# Reading the interface between a minibinder and FliS

The starting design is a minibinder of 69 residues that lays three helices against the flagellar protein FliS from Rhodospirillaceae.

Target sequence: MTNVAKALQAYGVARRAQPPLKVLVEVYDAVLTQVARAKVARVENRREDEFKCLSKATNILTEMDANLNRRDPDALAMTETLSRYYQTVIVQAHTAFRTKGDAGLDRYSSVHRQVLVMRDAWANLAGEPPLTAQEPHQEAVAG

Starting design: LEHLSPKEKKKHAEEAIAIFAKMLNEEKKKLEGKYSIEETAEILIYKVIGKDGFERLKEWFEKHYGKNA

Folding the sequences together gives this model.
């Protein structure tokens, strides 16, 4: 039995239900949803709802940063890079909230795009289609 | 600082992806190419987040976002 198979077997049925890459994609999808909702709330001048959605998105990013394994020296290049990425996105999201007018909306769109690039990278490794492919109404008809 | 261009913002994501891809290639060499890219990526995720970190993140996420609740 291979080392990967042994690790998967230790996870057993739970691995089949909740593999780590798929959980990451799910968490990133939630960030995308909350950023998009914050932008919609901004367009509709619902500033309290905008802040609630922004806070949900940044709380998820903060929690992802907090759960990085900083004890493994083989992973430090990746964990430091991911931590910097999460912190950068958090700052950008807060900046979007504070930026007036169309420039603020553009900043929300930019945050969404940056998160989408990373989400799709994880989804590809998990064997899942990118989000543009998950718009099957458009994709299947155009296909 | 606060004047990040869209190109600079995308660069951070692409930088993380490039580092992970490099780690994938290195791990694939250590594993002698015996596993798929997906399986190798999951081994790396256990290194980056750890099993305990994964469980904490999952539990926190379900508690706060209730799986479509």
């Amino acid at each position: 039995m291979t080392n990967v198979a042994k690790a998967l077997q230790a996870y057993g049925v739970a691995r089949r239900a909740q593999p780590p890459l798929k959980v990451l994609v799910e968490v990133y999808d939630a960030v995308l949803t909350q950023v998009a909702r914050a932008k919609v709330a901004r367009v509709e001048n619902r500033r309290e709802d905008e802040f609630k959605c922004l806070s949900k998105a940044t709380n998820i990013l903060t929690e992802m940063d907090a759960n990085l394994n900083r004890r493994d020296p083989d992973a430090l290049a990746m964990t430091e890079t991911l931590s910097r990425y999460y912190q950068t996105v958090i700052v950008q999201a807060h900046t979007a909230f504070r930026t007036k007018g169309d420039a603020g909306l553009d900043r929300y769109s930019s945050v969404h795009r940056q998160v989408l690039v990373m989400r799709d990278a994880w989804a590809n490794l998990a064997g899942e289609p990118p989000l543009t492919a998950q718009e099957p109404h458009q994709e299947a008809v155009a296909g | 600082l606060e004047h990040l261009s869209p190109k600079e913002k995308k660069k951070h994501a692409e930088e993380a992806i490039a580092i992970f891809a490099k780690m994938l290639n290195e791990e694939k060499k250590k594993l002698e190419g015996k596993y798929s890219i997906e399986e190798t990526a999951e081994i790396l995720i256990y290194k980056v987040i750890g099993k305990d970190g994964f469980e904490r993140l999952k539990e926190w996420f379900e508690k706060h976002y209730g799986k479509n609740a």

The binder's first helix runs along the target helix that carries Met78, Thr81, Arg84, Tyr85, Thr88 and Gln92. Its second helix rests on target Pro20, Leu21 and Trp122 and makes backbone hydrogen bonds to target Asn69. Its third brings aromatic side chains to the surface around target Val27 and Ile60.

Each candidate makes a change to the best design so far, called the parent. All structures and binding effects here are computed estimates that only experiments could confirm.

## The helix faces and the chain ends

The first candidate changes binder tryptophan 60 to histidine. In the third helix, the tryptophan lies against target Asn59, Ile60 and Glu63. For this change, the model expects binding to fall. Histidine reaches the same residues, and contacts appear elsewhere, including a salt bridge from binder Glu38 to target Arg15. The smaller, more polar ring probably covers the patch less well, and Trp60 stays.

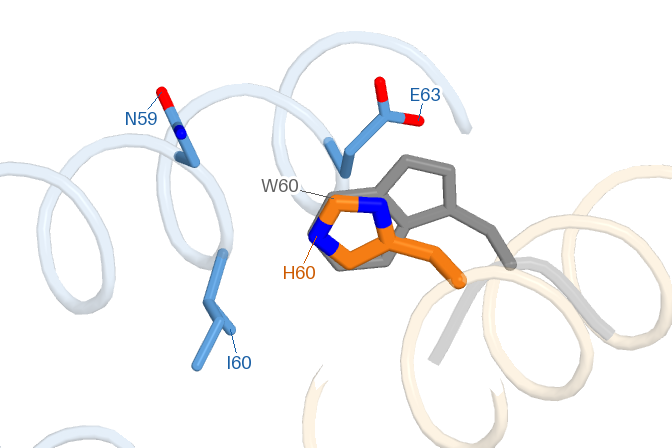
Tryptophan 60 to histidine, with the old side chain in gray, the new one in orange, and target Asn59, Ile60 and Glu63 in blue. Here and below, any dashes link polar atoms that lie close in one sampled model; a bond that most other predictions lack is treated as absent in the text.

In the first helix, binder Glu15 touches target Thr81 and forms a salt bridge with Arg84. The change under evaluation is glutamate 15 to arginine, and the result is predicted to bind about as tightly as the parent. Arginine keeps the Thr81 contact but puts a positive charge near Arg84. The salt bridge therefore seems to contribute little, though the parent keeps its glutamate.

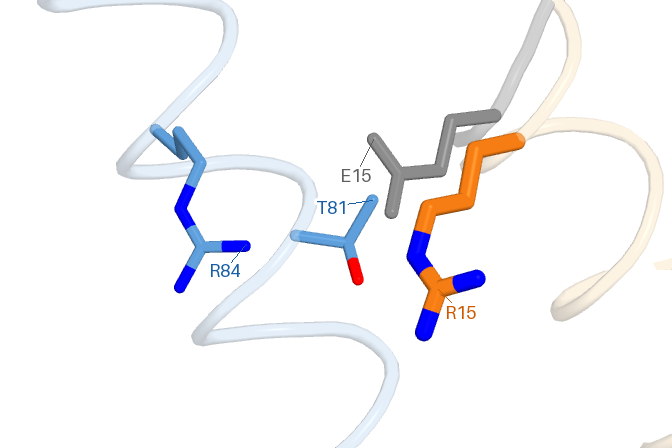
Glutamate 15 to arginine, beside target Thr81 and Arg84.

Lysine 67 to asparagine alters the binder's tail, where the lysine has no lasting contact with FliS. Against the target, this form is expected to perform on a par with the parent. Asparagine finds no partner either, which probably explains the tie, and it is not kept.

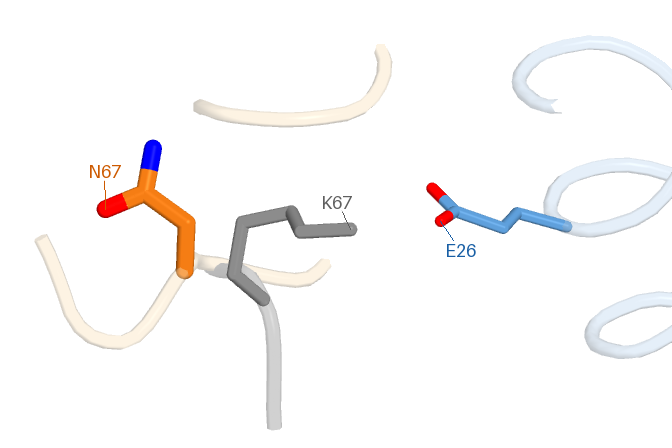
Lysine 67 to asparagine, with target Glu26.

At the other end of the binder, glutamate 2 to glutamine removes a charge from a loop residue with no regular target partner. Against the parent, the variant ties on predicted affinity. Glutamine also stays free. Elsewhere, binder Arg56 settles against target Asn67 and binder Lys58 leaves target Gln18, with no apparent net effect. The parent stands.

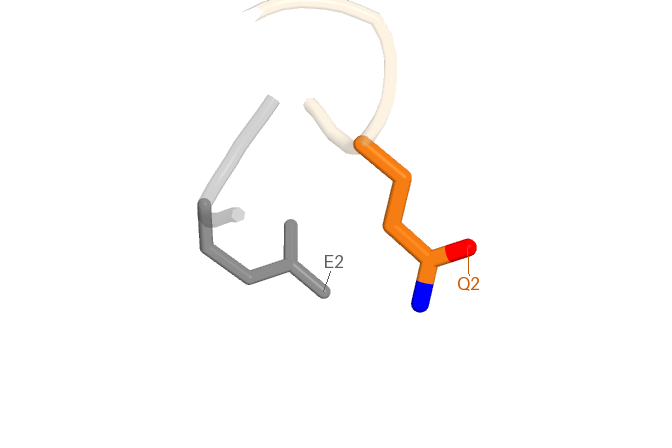
Glutamate 2 to glutamine, with the old binder laid onto the new pose and no target residue near enough to draw.

Next comes lysine 58 to glutamine in the third helix, where the lysine leans on target Gln18. The binder with this change should, by the model's estimate, bind as avidly as the parent. Glutamine touches target Val23 instead, apparently trading one modest contact for another, and Lys58 remains.

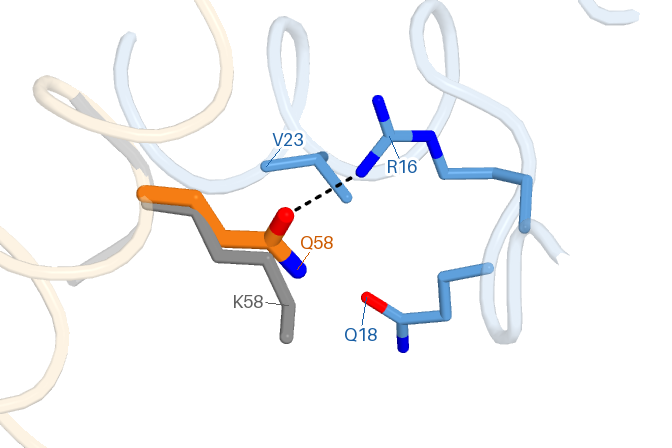
Lysine 58 to glutamine, with target Arg16, Gln18 and Val23.

On the same helix, glutamate 55 to asparagine replaces a side chain that only grazes target Tyr11. The variant shows essentially unchanged binding in the prediction. Asparagine makes no persistent contact, suggesting that the original touch is worth little. The change is set aside.

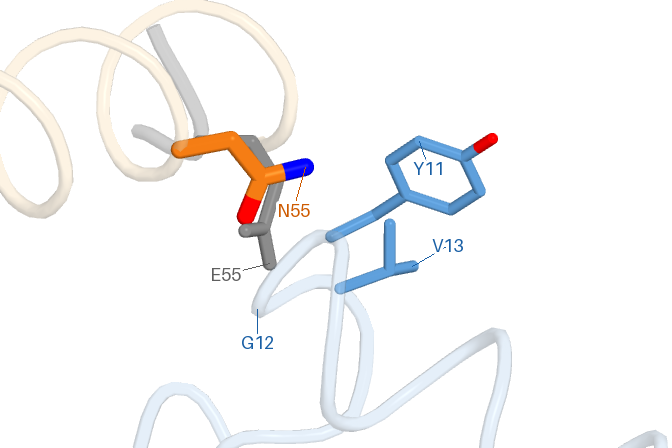
Glutamate 55 to asparagine, with target Tyr11, Gly12 and Val13.

## The surfaces around target Val27 and Gln92

Binder Phe61, in the third helix, rests its ring on target Glu26, Val27 and Ala30. For phenylalanine 61 to glutamate, the model expects binding to fall. That packing disappears, and the new carboxylate sits near the negative charge of Glu26. Lost hydrophobic contact and repulsion probably both contribute, and a new contact between binder Tyr65 and target Gln34 does not make up for them. Phe61 stays.

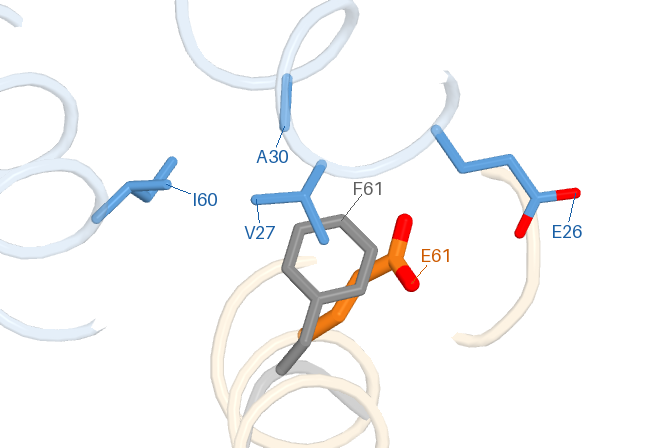
Phenylalanine 61 to glutamate, with target Glu26, Val27, Ala30 and Ile60.

Early in the first helix, binder Lys9 touches target Gln92. Here the change is lysine 9 to leucine, and the result is predicted to be a far tighter binder than the parent. Leucine nestles among target Tyr85, Thr88, Val89, Gln92, Val111 and Gln114. Binder Pro6 also gains contact with target Arg107, and binder Ala16 with target Met118.

The likely reason is that this groove between target helices offers aromatic and aliphatic surface. Burying a lysine there would mean stripping water from its charge, whereas leucine can fill the space without that cost. The Leu9 design becomes the parent.

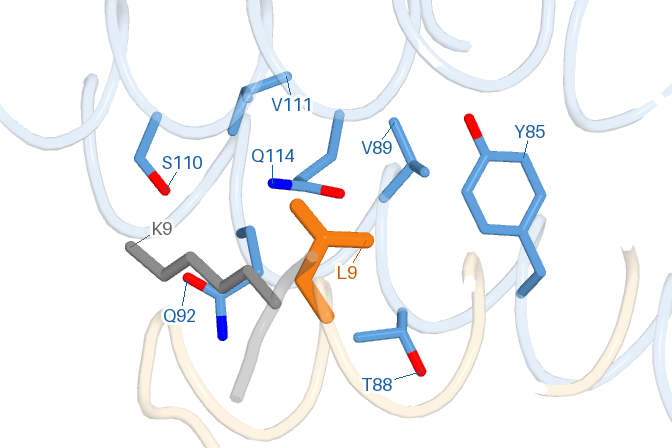
Lysine 9 to leucine, with target Tyr85, Thr88, Val89, Gln92, Ser110, Val111 and Gln114.

## The third helix and the rim of the interface

Tryptophan 60 to phenylalanine returns to the binder ring that covers target Asn59, Ile60 and Glu63. Against the target, this form is computed to perform about as well as the parent. Phenylalanine holds the same contacts, although binder Leu57 loses touch with target Asn67. Taken with the histidine result, this suggests that a hydrophobic ring matters more here than the full size of tryptophan. With nothing gained, Trp60 is retained.

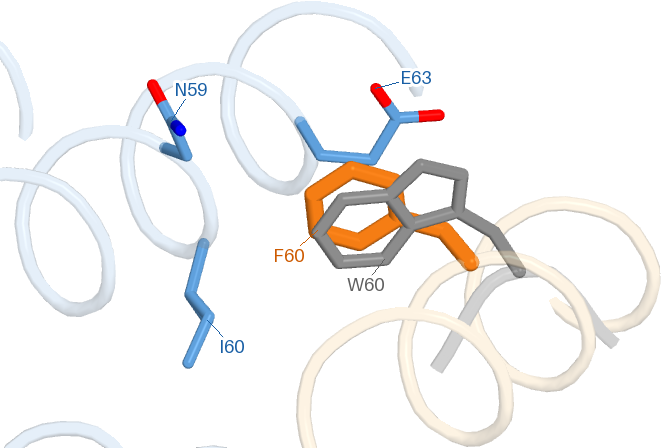
Tryptophan 60 to phenylalanine, against target Asn59, Ile60 and Glu63.

In the current parent, binder Glu15 only brushes target Thr81 and Arg84, and this candidate changes glutamate 15 to lysine. Against the parent, it ties on modelled affinity. Lysine rests on Thr81, while binder Lys47 gains a salt bridge to target Asp74 and binder Tyr65 a hydrogen bond to the backbone of target Lys56. These extra contacts bring no evident benefit. Position 15 seems indifferent to the sign of its charge, and glutamate stays.

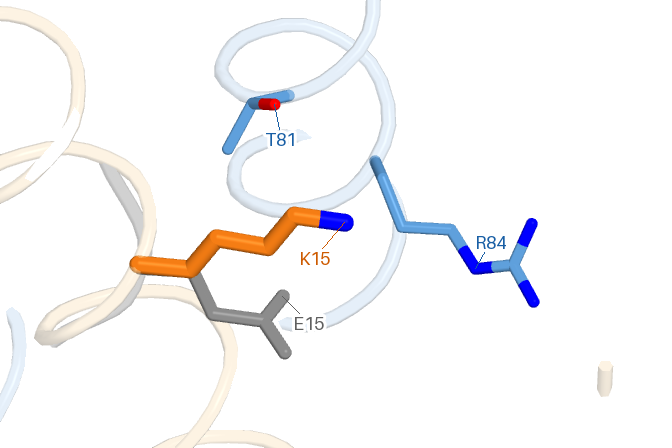
Glutamate 15 to lysine, beside target Thr81 and Arg84.

Glutamate 55 to aspartate shortens a third-helix side chain that has no stable target contact in this parent. The resulting binder is expected to hold FliS as avidly as the parent does. Aspartate is just as unengaged, consistent with a position outside the working interface. Binder Tyr65 gains the hydrogen bond to the target Lys56 backbone, and binder Leu57 loses target Asn67. The change is not carried forward.

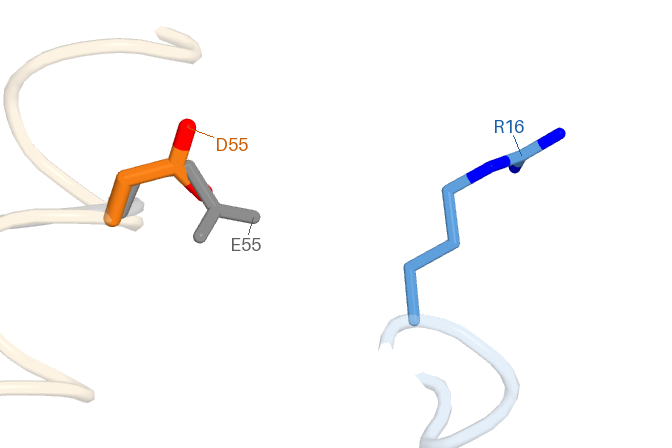
Glutamate 55 to aspartate, with target Arg16.

Binder Tyr35 sits in the loop between the first and second helices, where it skims target Thr2. The tyrosine 35 to leucine variant shows about the same predicted binding. Leucine finds target Leu8, but this contact near the target's N-terminus seems to add little, so the parent is unchanged.

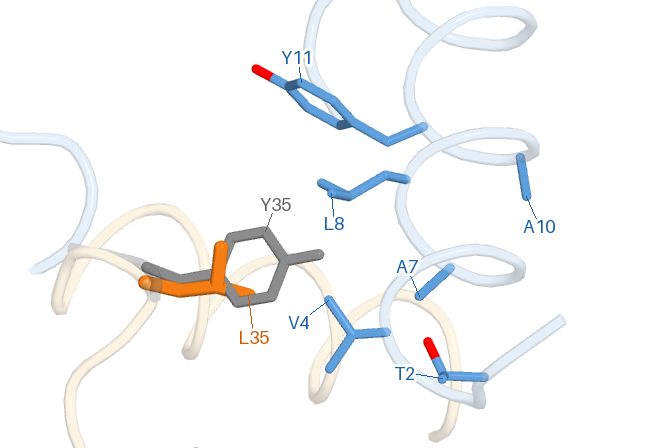
Tyrosine 35 to leucine, with target Thr2, Val4, Ala7, Leu8, Ala10 and Tyr11.

Back in the third helix, binder Phe54 covers target Pro20 and Val23. For phenylalanine 54 to leucine, the model expects binding to hold. Leucine covers the same residues, though binder Leu57 again parts from target Asn67. This nonpolar patch appears to accept an aliphatic side chain as readily as a ring. Phe54 remains.

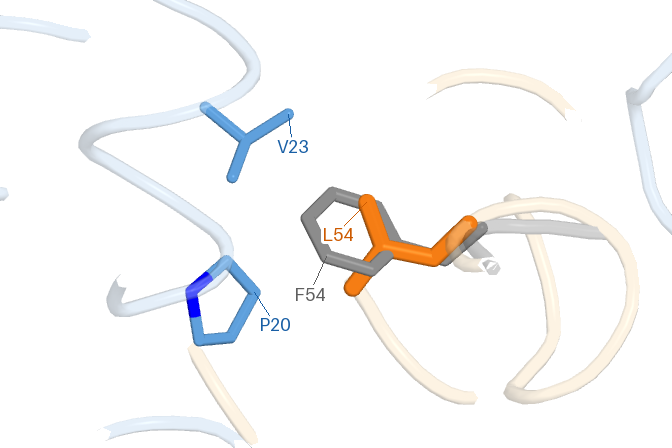
Phenylalanine 54 to leucine, against target Pro20 and Val23.

## The connecting loop and the first helix

The next change is tyrosine 35 to histidine, at the binder loop position that lightly touches target Thr2. The result is predicted to be as tight a binder as the parent. Histidine makes no sustained contact, so the tyrosine's touch looks dispensable, but the swap offers no gain and is dropped.

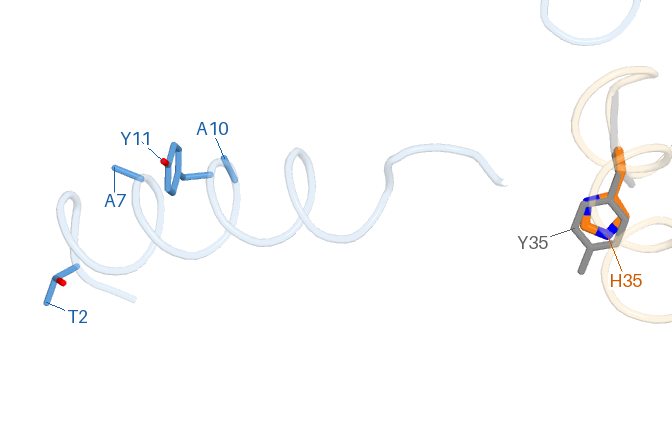
Tyrosine 35 to histidine, with target Thr2, Ala7, Ala10 and Tyr11.

A helical turn from binder Leu9, His12 lies against target Arg84, Tyr85 and Thr88. This candidate changes histidine 12 to glutamine. Against the target, the new form is predicted to perform better than the parent. Glutamine keeps those neighbors and adds a hydrogen bond to Thr88, while binder Lys47 gains a salt bridge to target Asp72. A flexible amide may meet the threonine's hydrogen-bonding geometry more easily than a rigid ring can. Gln12 joins Leu9 in the parent.

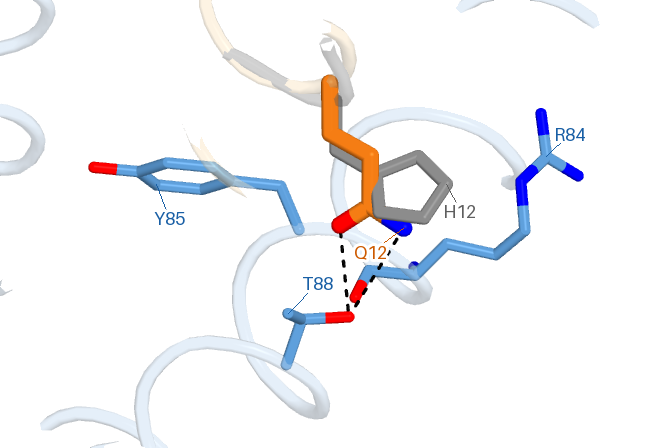
Histidine 12 to glutamine, with target Arg84, Tyr85 and Thr88.

Tyrosine 35 to glutamine revisits the binder loop, where the ring now grazes target Thr2 and Ala5. Against the parent, the variant comes out level on computed affinity. Glutamine has no regular partner and is not adopted. Since leucine, histidine and glutamine all match tyrosine, this position probably does little for the interface.

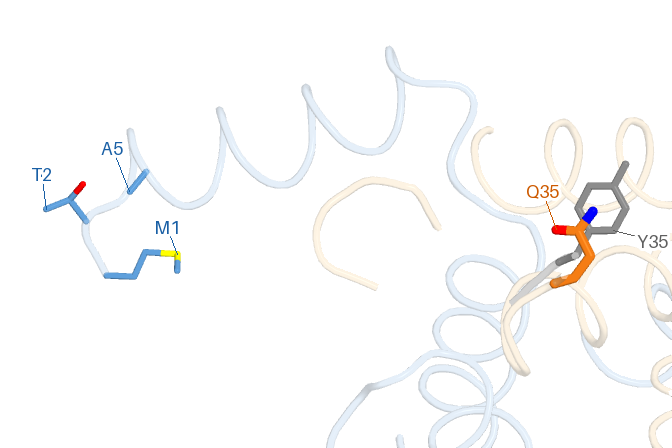
Tyrosine 35 to glutamine, with target Met1, Thr2 and Ala5.

Alanine 16 to aspartate puts a charge in the middle of the binder's first helix, where the alanine's methyl group touches target Met118. According to the model, the binder with this change should bind more avidly than the parent. Aspartate lies against target Thr81 and Tyr85 and forms a salt bridge with Arg84, and the pose shifts. Binder Leu1 now reaches target Gln87, binder Leu9 target Val91, and binder Ala13 target Thr88. Backbone hydrogen bonds are lost from binder Leu4 to target Gln92 and Arg107, and from binder Ser5 to target Gln92.

A short acidic side chain hemmed in by neighbors may pair with Arg84 more profitably than the glutamate at binder position 15 does. With so much rearranged, however, the gain cannot be assigned to the salt bridge alone. Asp16 is kept.

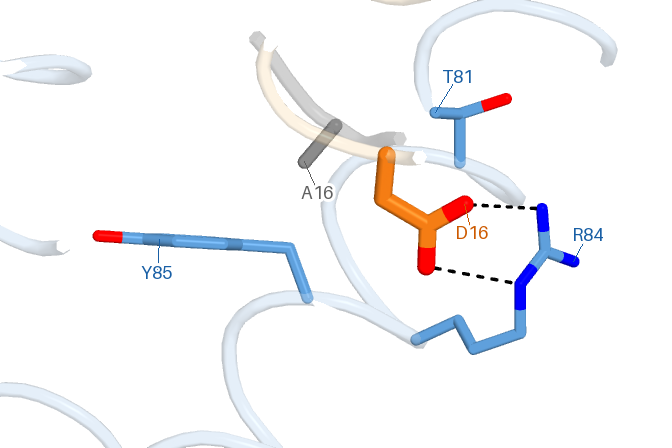
Alanine 16 to aspartate, with the old binder laid onto the new pose beside target Thr81, Arg84 and Tyr85.

## The whole interface

The best design combines lysine 9 to leucine, histidine 12 to glutamine and alanine 16 to aspartate. It is predicted to bind far better than the starting design, and its interface is modelled with confidence.

Final design: LEHLSPKELKKQAEEDIAIFAKMLNEEKKKLEGKYSIEETAEILIYKVIGKDGFERLKEWFEKHYGKNA

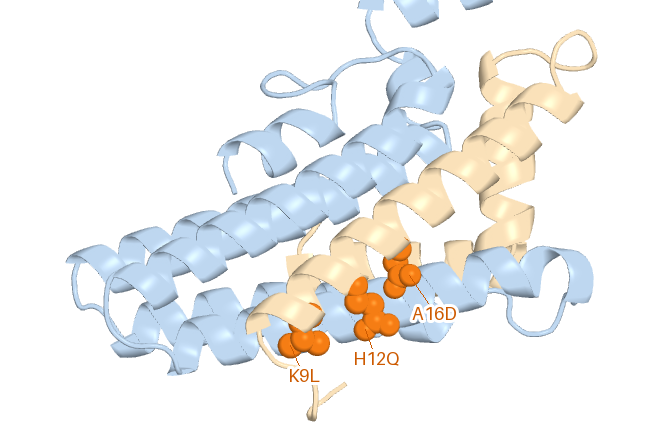
The final complex, with the target in pale blue, the binder in pale orange, and side chains that differ from the start as orange spheres.

On the binder's first helix, the predictions most strongly favor a hydrophobic side chain at position 9, where leucine ends up against target Thr88, Val91 and Gln92. They also favor glutamine at 12 and aspartate at 16, both beside target Arg84. The glutamine's hydrogen bond to Thr88 is absent from the final pose, so that bond should not be read as a requirement.

Binder Phe20, Leu24, Ile45 and Val48 together cover a nonpolar surface that includes target Met78 and Trp122, and the second helix's backbone bonds to target Asn69. These contacts look central, although no candidate tests them.

On the third helix, the predictions favor a hydrophobic ring at 60, either tryptophan or phenylalanine, and keeping phenylalanine at 61. Either phenylalanine or leucine serves at 54. Binder positions 2, 15, 35, 55, 58 and 67 tolerate the changes tried but gain nothing from them. The choices to avoid, by these predictions, are a charged lysine at 9, a small polar ring at 60, and an acid at 61, where it would face target Glu26 and give up the packing against Val27 and Ala30.